Computed redesign of an antibody Fv against cystatin-B

The target is cystatin-B from Cyprinoidei.

Target sequence: MPGGFTSVRPVTPEVTNICLKVKSDIEEKAGTNFEVYTPLSFASQVVQGTNYRVKVNVGGDACVHAMIFEALPVYGGKLTVTRVQYPKSLCDPLIRF

Starting antibody, heavy (H:) and light (L:) variable domains, each numbered sequentially: VH: QVQLVQSGAEVKKPGSSVKVSCKASGGSVSDFVVSWVRQAPGQGLEWMGWILLIVDTTNYAQKFQGRVIITADESSNTAYMELNSLKSEDTAVYYCAKVGVDYEESSKSDAIEWLDIWGQGTMVTVSS VL: DIVLTQTPLSLPVSLGDQASISCRSSQSLVYSNGNNSLHWYLQKPGQSPKLLIYKASTRASGVPDRFSGSGSGTDFTLKISRVEAEDLGVYFCSQWLESTPVTFGAGTKLELK

Predicted structure:
């Protein structure tokens, strides 16, 4: 299924680590720092890397939705936060921006 | 499904430049690699270079290094190939193509890529 | 650069014939996971090339099952079980190993006798 996002599923250790690595970039785009930062779920899309659309709980019912691109090693392997939606609620569906 | 529509045919004089456009629909030009390939009349295919806009990275075939500039613009969803210092040998049909990719998460360094969706081609004729 | 040698360069056929096209690579195109970075394109008269087969043997979407690709490493074959008029044109093999320059075979013209 090249080119489409997968269904939403719970985060893996790898996706959790990706979210942790880009926390400050997400905070910058959201305009605030998060004392609570718990990745919950994601969908992914294969391109010349992987686009991750993630839901991260940031305390109580509050969430952030973010788009994170992880380039393939041949393209440098860099993580780039491309979009952030904040505030979101826990029940807000993780859909395409 | 991604589609690529290229700009129209051009006639150019030697020493001038041409800029061919490649407009994407059904996907964002920033999300995939756009590659450029040309075909001289009656000849085979020759790779020119590619761009991956989301990480602002380009790669050019050595033959065209210094003469080719490949760019993309997210707001117009369009990739461009500019070829400078044109010679009669540059007479060709120029194609853009979306690069397809397949890899396993456990072996990302073994990614396989191909020219998935092609534009319709742009004839560039260089004559005096 | 990796050289791809196609044989034959011209393949005259009658409709309904089997056709077989060879592509030989100057170096191995197989990764350790068994996948091959070898692809086939068909360029019909007056048209752009179109993807036919990728990863040596996987048919692109919408490609009829009369097309099949096989081979691994350096020797690859494209077969057409029953040639139809819409199959006429030039077939190119191509490789894109590990971000090396993309190269193409010279093409095989499938044409009516």
């Amino acid at each position: 299924m090249p080119g489409g996002f997968t269904s939403v599923r719970p985060v893996t250790p790898e996706v959790t680590n990706i979210c942790l690595k880009v926390k400050s970039d997400i905070e910058e785009k959201a305009g605030t720092n998060f004392e609570v930062y718990t990745p919950l779920s994601f969908a992914s899309q294969v391109v010349q890397g992987t686009n991750y659309r993630v839901k991260v709980n940031v305390g109580g019912d509050a969430c952030v939705h973010a788009m994170i691109f992880e380039a393939l090693p041949v393209y440098g392997g860099k993580l780039t936060v491309t979009r952030v939606q904040y505030p979101k609620s826990l029940c807000d569906p993780l859909i395409r921006f | 499904q991604v589609q690529l529509v290229q700009s129209g045919a051009e006639v150019k004089k030697p020493g001038s430049s041409v800029k061919v456009s490649c407009k994407a629909s059904g996907g964002s030009v920033s999300d995939f690699v756009v590659s450029w390939v040309r075909q001289a009349p009656g000849q085979g295919l020759e790779w020119m270079g590619w761009i991956l806009l989301i990480v602002d990275t380009t790669n050019y075939a050595q033959k065209f290094q210094g003469r080719v500039i490949i760019t993309a613009d997210e707001s117009s969803n369009t990739a461009y190939m500019e070829l400078n210092s044109l010679k009669s040998e540059d007479t060709a049909v120029y194609y853009c193509a979306k690069v397809g990719v397949d890899y396993e998460e456990s072996s990302k360094s073994d990614a396989i890529e191909w020219l998935d969706i092609w534009g319709q081609g742009t004839m560039v004729t260089v004559s005096s | 650069d990796i050289v791809l040698t196609q044989t034959p360069l011209s393949l005259p056929v009658s409709l309904g014939d089997q056709a077989s096209i060879s592509c030989r690579s100057s170096q191995s195109l197989v990764y350790s996971n068994g996948n091959n970075s070898l692809h086939w394109y068909l360029q019909k008269p007056g048209q752009s090339p179109k993807l036919l087969i990728y990863k040596a043997s996987t048919r692109a979407s919408g490609v009829p099952d009369r097309f099949s690709g096989s081979g691994s490493g350096t020797d690859f074959t494209l077969k057409i079980s029953r040639v139809e008029a819409e199959d006429l044109g030039v077939y190119f093999c191509s490789q894109w190993l590990e971000s090396t320059p993309v190269t193409f075979g010279a093409g095989t013209k499938l044409e009516l006798k």

All structures and binding effects described here are computed predictions, not laboratory measurements.

Trial 1. In silico, H:I54→T + H:Y103→E should lower affinity for the target. In the starting design, H:I54 rests against target F69 and T82, while H:Y103 lies against V46 and L72 and hydrogen-bonds to T50 and to the backbone of G49. Neither new side chain is placed reliably by the model. Glutamate brings a negative charge and no aromatic ring, so it is probably a poor stand-in for tyrosine beside V46 and L72, though the two swaps are not separated. The starting design remains the best design so far.

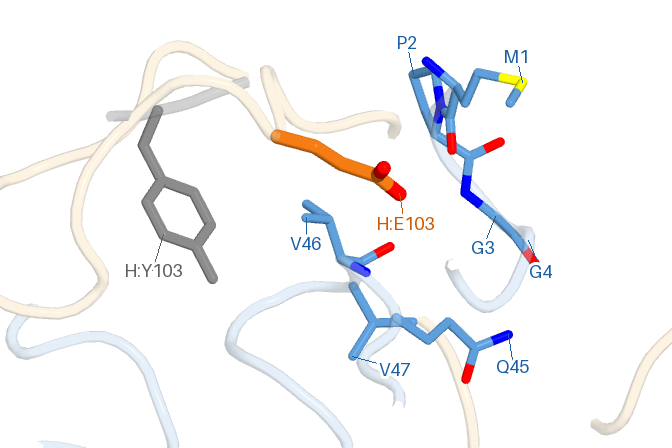
Close-up of H:Y103→E laid onto the earlier design's pose, old side chain gray, new one orange, and target residues including M1, P2, V46 and V47 blue. Here and below, any dashes link polar atoms that lie close in one sampled model; the discussion ignores those that don't recur across predictions.

Trial 2. If this binder is edited by H:V55→M + H:K108→V, it is predicted to bind the target less strongly. H:V55 sits on target F69. H:K108 forms salt bridges with E14 and E70 and also lies along L72 and P73. The model gives no dependable position for either replacement. Valine carries no charge to answer the two acids, which may explain the drop, but the methionine could contribute too. The best design so far is unchanged.

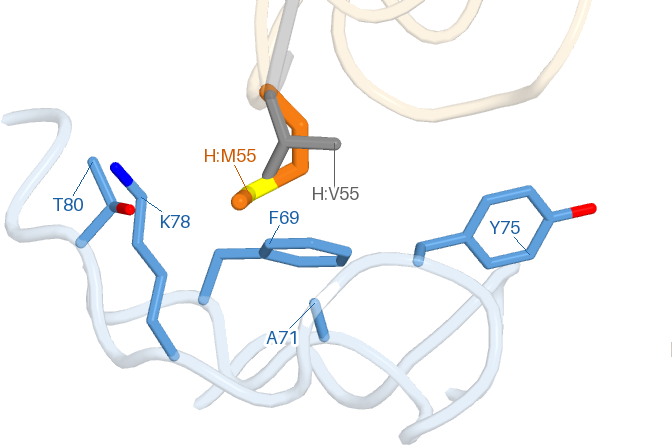
Close-up of H:V55→M with target residues F69, A71, Y75, K78 and T80.

Trial 3. Predicted binding verdict, H:I54→V + L:S99→T in the binder: steady. The shorter valine keeps the contact with target F69 but gives up T82, and the light-chain threonine grazes V74 just as the serine does. Both swaps preserve the general character of the side chain, which probably accounts for the small effect. With no gain to carry forward, the best design so far stays as it is.

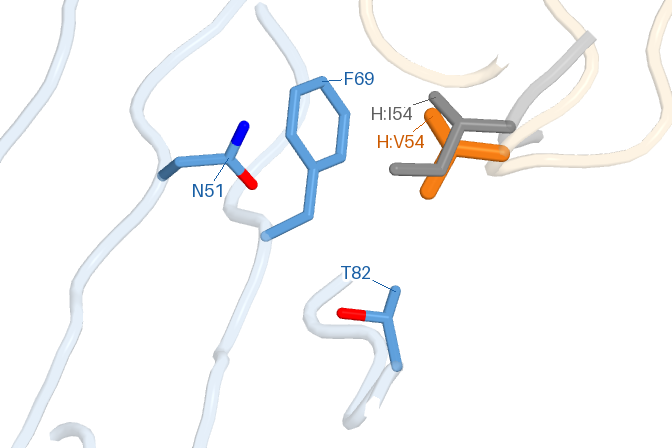
Close-up of H:I54→V with target residues N51, F69 and T82.

Trial 4. In terms of binding the target, H:K108→G + L:S37→V + L:T58→N presumably makes the binder inferior to the best design so far. The two light-chain residues have no lasting contact with the target to lose. H:K108 has its salt bridges with E14 and E70, and glycine has no side chain with which to form them. That makes the lysine swap the likelier cause, although this trial does not isolate it. None of the three is kept.

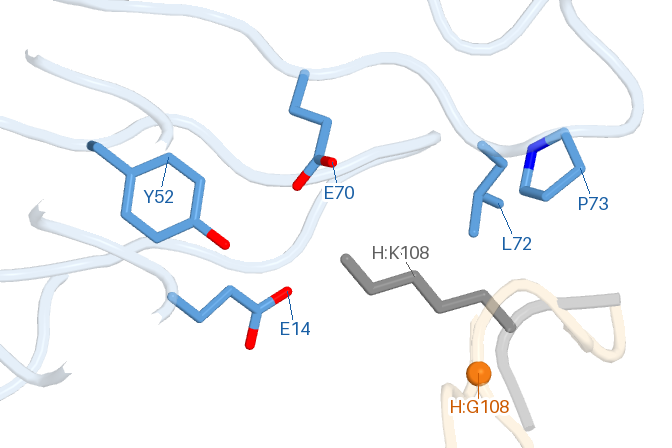
Close-up of H:K108→G laid onto the earlier design's pose, with target residues E14, Y52, E70, L72 and P73.

Trial 5. H:V101→E + L:S99→T, compared with the best design so far, is predicted to reduce affinity for the target. H:V101 rests on target V47 and Q48; the glutamate that replaces it finds no settled position. L:S99→T also appears in trial 3, where binding holds steady, so suspicion falls on position 101. An acidic side chain is probably unwelcome beside nonpolar V47. The design carried forward does not change.

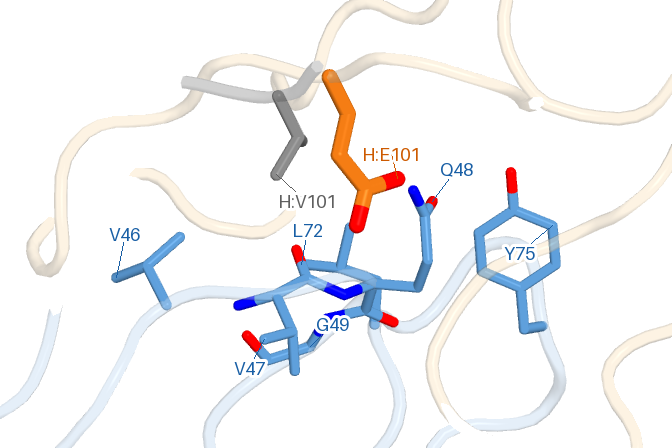
Close-up of H:V101→E with target residues V46, V47, Q48, G49, L72 and Y75.

Trial 6. Assuming the binder acquires H:V101→Q + H:K108→P + H:A111→V, the complex with the target is expected to be less stable. The swaps affect the V47 and Q48 contacts of H:V101, the E14 and E70 salt bridges of H:K108, and the L72 contact of H:A111. The model finds no trustworthy placement for any of the three new residues. Proline, being uncharged, cannot replace the lysine's salt bridges, a plausible part of the loss, but the shares cannot be divided. The best design so far stands.

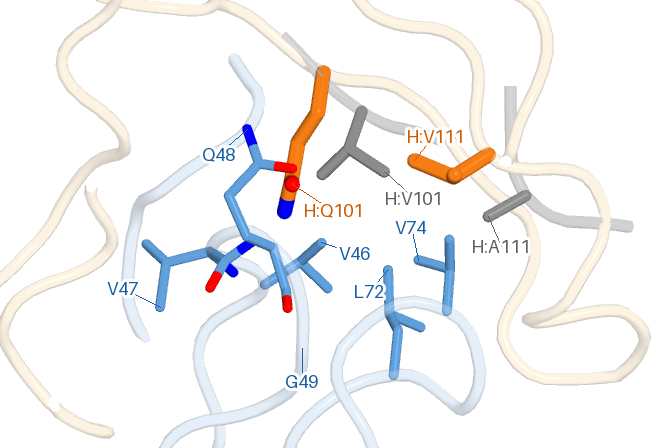
Close-up of H:V101→Q and H:A111→V with target residues V46, V47, Q48, G49, L72 and V74.

Trial 7. In silico, H:L52→F + H:V101→R should raise affinity for the target. Phenylalanine keeps leucine's contacts with target Q48 and Y75 and adds F69. Arginine lies against V46, Q48 and L72, and its side chain hydrogen-bonds to the backbone of V47. The pose shifts: H:Y103 gains M1, P2 and V47 but loses its bond to the G49 backbone, and H:V99 loses its backbone hydrogen bond to Q48. The larger side chains probably help by covering more of the target; which matters more is unresolved. Both are carried forward in a new best design.

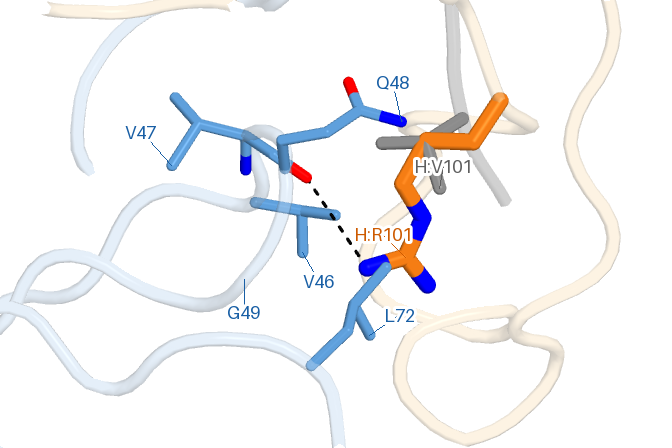
Close-up of H:V101→R with target residues V46, V47, Q48, G49 and L72.

Trial 8. If this binder is edited by H:V99→Y + H:S109→R + H:E113→I, it is predicted to bind the target more strongly. Position 99 goes from grazing target Q48 and Y75 to a backbone hydrogen bond with Q48. H:R109 forms a salt bridge with E14, where the serine has no steady contact. H:I113 gives up the glutamate's hydrogen bonds to Q48 and Y75 but still lies on Y75, and L:W96 now reaches V74 and Y75. The new positive charge facing E14 is one likely contributor among three. All three swaps join the best design so far.

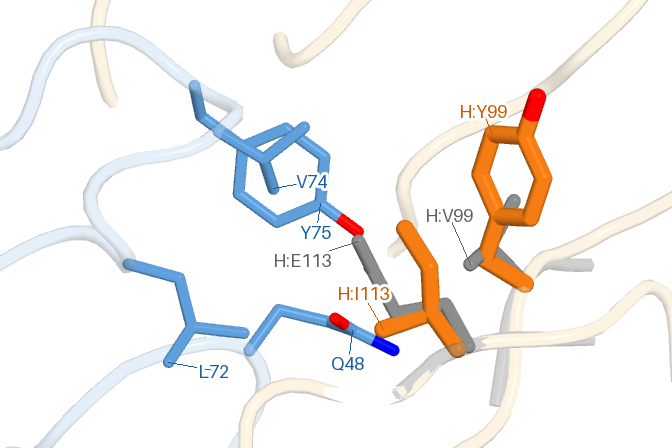
Close-up of H:E113→I and H:V99→Y with target residues Q48, L72, V74 and Y75.

Trial 9. Predicted binding verdict, H:W50→V + H:R101→H + H:Y103→L in the binder: much worsened. H:W50 lies on target Y75; H:R101 touches Q48 and L72 and bonds to the V47 backbone; H:Y103 covers M1, P2, V46 and V47. Each replacement is smaller than the residue it displaces, so lost contact surface is a reasonable explanation for the large drop, without singling out one swap. The trial 8 design is retained.

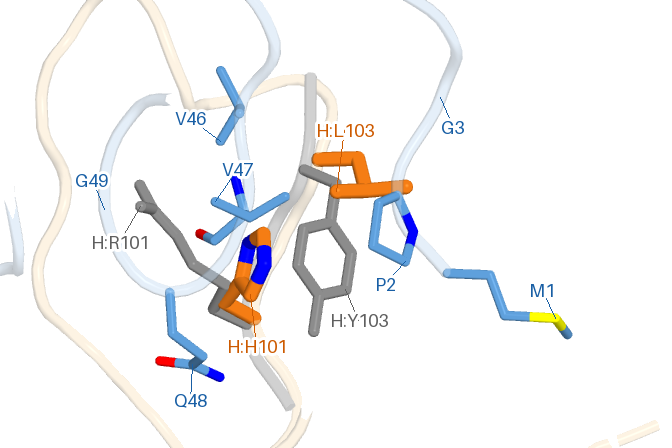
Close-up of H:R101→H and H:Y103→L laid onto the earlier design's pose, with target residues including M1, P2, V46, V47 and Q48.

Trial 10. In terms of binding the target, H:F52→I + H:E105→D + H:A111→Y presumably makes the binder far inferior to the best design so far. H:F52 contacts target Q48, F69 and Y75, H:E105 touches T6 and pairs with R9, and H:A111 sits on L72. None of the replacements settles into a credible position. Tyrosine is much bulkier than alanine and may crowd the surface at L72, but the other two swaps could matter as much. Nothing is carried forward.

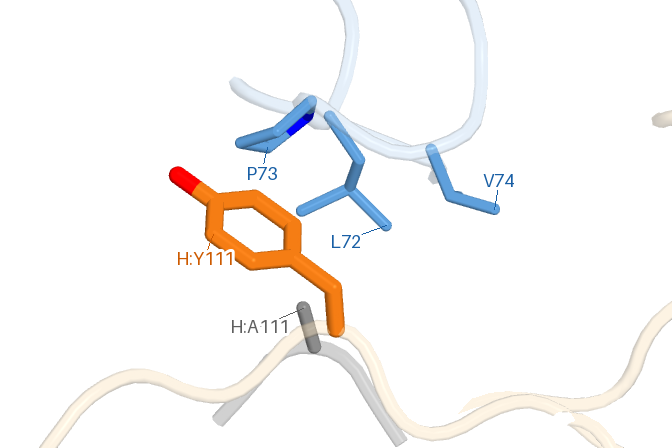
Close-up of H:A111→Y laid onto the earlier design's pose, with target residues L72, P73 and V74.

Trial 11. H:F52→L + H:I113→L, compared with the best design so far, is predicted to reduce affinity for the target sharply. The first swap restores the starting residue at position 52, where phenylalanine meets target Q48, F69 and Y75; the second exchanges one nonpolar side chain for another on Y75. Loss of the aromatic ring at 52 may be the main cost, but the contacts do not fully explain so large a fall. The trial 8 design stays in place.

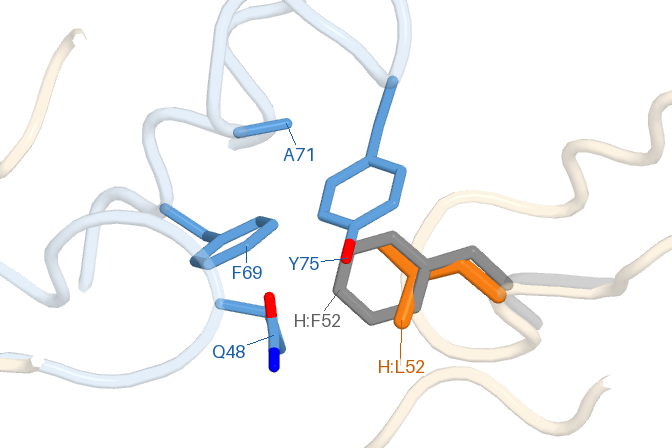
Close-up of H:F52→L laid onto the earlier design's pose, with target residues Q48, F69, A71 and Y75.

Trial 12. Assuming the binder acquires H:T57→L + H:G100→N, the complex with the target is expected to be far less stable. The original residues make only light contact, H:T57 with target Y75 and H:G100 with Q48. Both replacements are bulkier and may crowd their surroundings, yet the contacts themselves leave the size of the loss unexplained. The best design so far is unaltered.

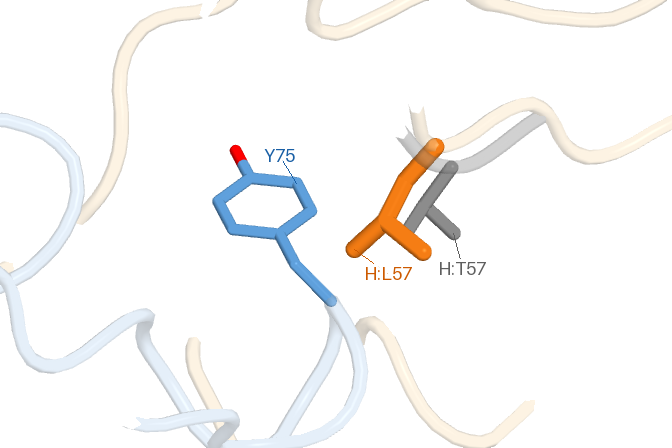
Close-up of H:T57→L laid onto the earlier design's pose, with target residue Y75.

Trial 13. In silico, H:V33→I + H:K108→R should lower affinity for the target considerably. Isoleucine keeps target Y75 but loses Q48. Arginine retains the lysine's contacts with V46 and T50 and its hydrogen bond to Y52, and adds a salt bridge with E14, while H:R109 pairs with E70. Elsewhere, H:A111 leaves L72, H:I113 leaves Y75 and H:E105 loses R9. The added charge pairs apparently do not make up for the contacts lost. Neither swap is kept.

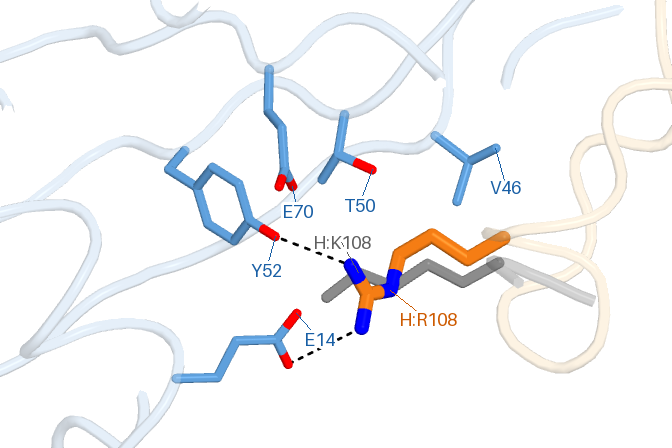
Close-up of H:K108→R with target residues E14, V46, T50, Y52 and E70.

Trial 14. If this binder is edited by L:Y31→L + L:E98→G, it is predicted to bind the target more strongly. Position 31 has no steady target contact before or after, and position 98 merely goes from grazing P73 and V74 to grazing V74. The clearer changes are on the heavy chain: H:K108 forms salt bridges with E14 and E70 while leaving V46 and T50, and H:Y99 now lies on Y75. The improved charge pairing may explain the gain, though how the light-chain swaps lead to it is unclear. Both enter the new best design.

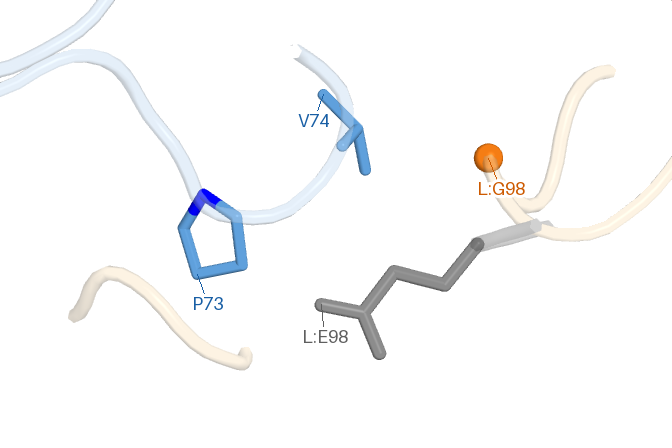
Close-up of L:E98→G with target residues P73 and V74.

Trial 15. Predicted binding verdict, H:R101→L + L:G98→N in the binder: much worsened. H:R101 bonds to the backbone of target V47 and lies against Q48 and L72, whereas L:G98 only skims V74. Leucine cannot form the arginine's hydrogen bond, a likely part of the loss, although the asparagine is not ruled out. The trial 14 design remains the best.

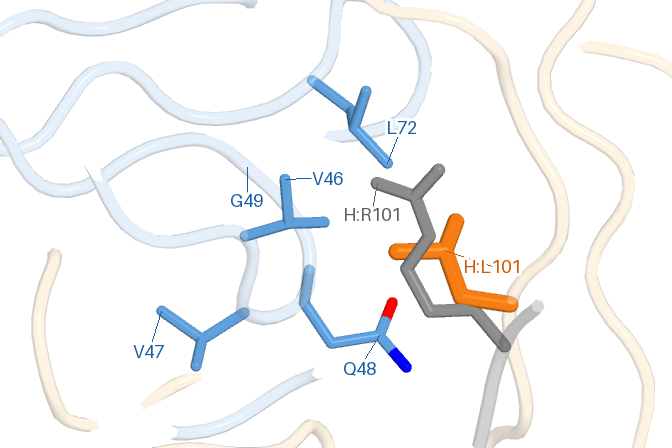
Close-up of H:R101→L with target residues V46, V47, Q48, G49 and L72.

The overall best is therefore the trial 14 design, predicted to bind far better than the starting antibody, with moderate confidence in its modelled interface.

Final design: VH: QVQLVQSGAEVKKPGSSVKVSCKASGGSVSDFVVSWVRQAPGQGLEWMGWIFLIVDTTNYAQKFQGRVIITADESSNTAYMELNSLKSEDTAVYYCAKYGRDYEESSKRDAIIWLDIWGQGTMVTVSS VL: DIVLTQTPLSLPVSLGDQASISCRSSQSLVLSNGNNSLHWYLQKPGQSPKLLIYKASTRASGVPDRFSGSGSGTDFTLKISRVEAEDLGVYFCSQWLGSTPVTFGAGTKLELK

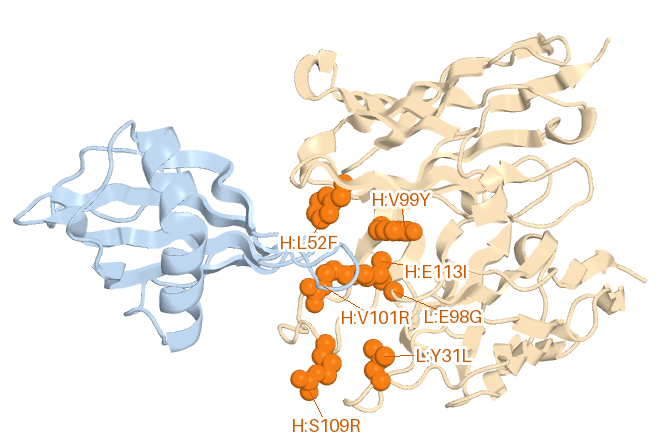
The whole final complex, target pale blue and binder pale orange, with side chains that differ from the start shown as orange spheres.

What this target wants from a binder, as far as the predictions go, is a mostly heavy-chain surface that combines aromatic cover with well-placed positive charge. Around target Y75, they favor H:W50, H:Y99, H:I113 and L:W96, with H:V33 also reaching Q48. Position H:52 favors phenylalanine across Q48, F69 and Y75; isoleucine and leucine both accompany large losses. Nonpolar side chains suit H:54 and H:55 near F69, and valine appears tolerable at 54.

At H:101, a long arginine that can bond to the V47 backbone is favored; glutamate, glutamine, histidine and leucine all appear in losing combinations. H:Y103 is best kept as a broad aromatic contact with M1, P2, V46 and V47. H:K108 is best kept facing E14 and E70, since valine, glycine, proline and even arginine coincide with losses there. H:A111 is best left small beside L72. The predictions advise against acidic side chains near V47 and against trimming the large contact residues. Because every trial combines swaps, these remain leanings for single positions, not isolated effects.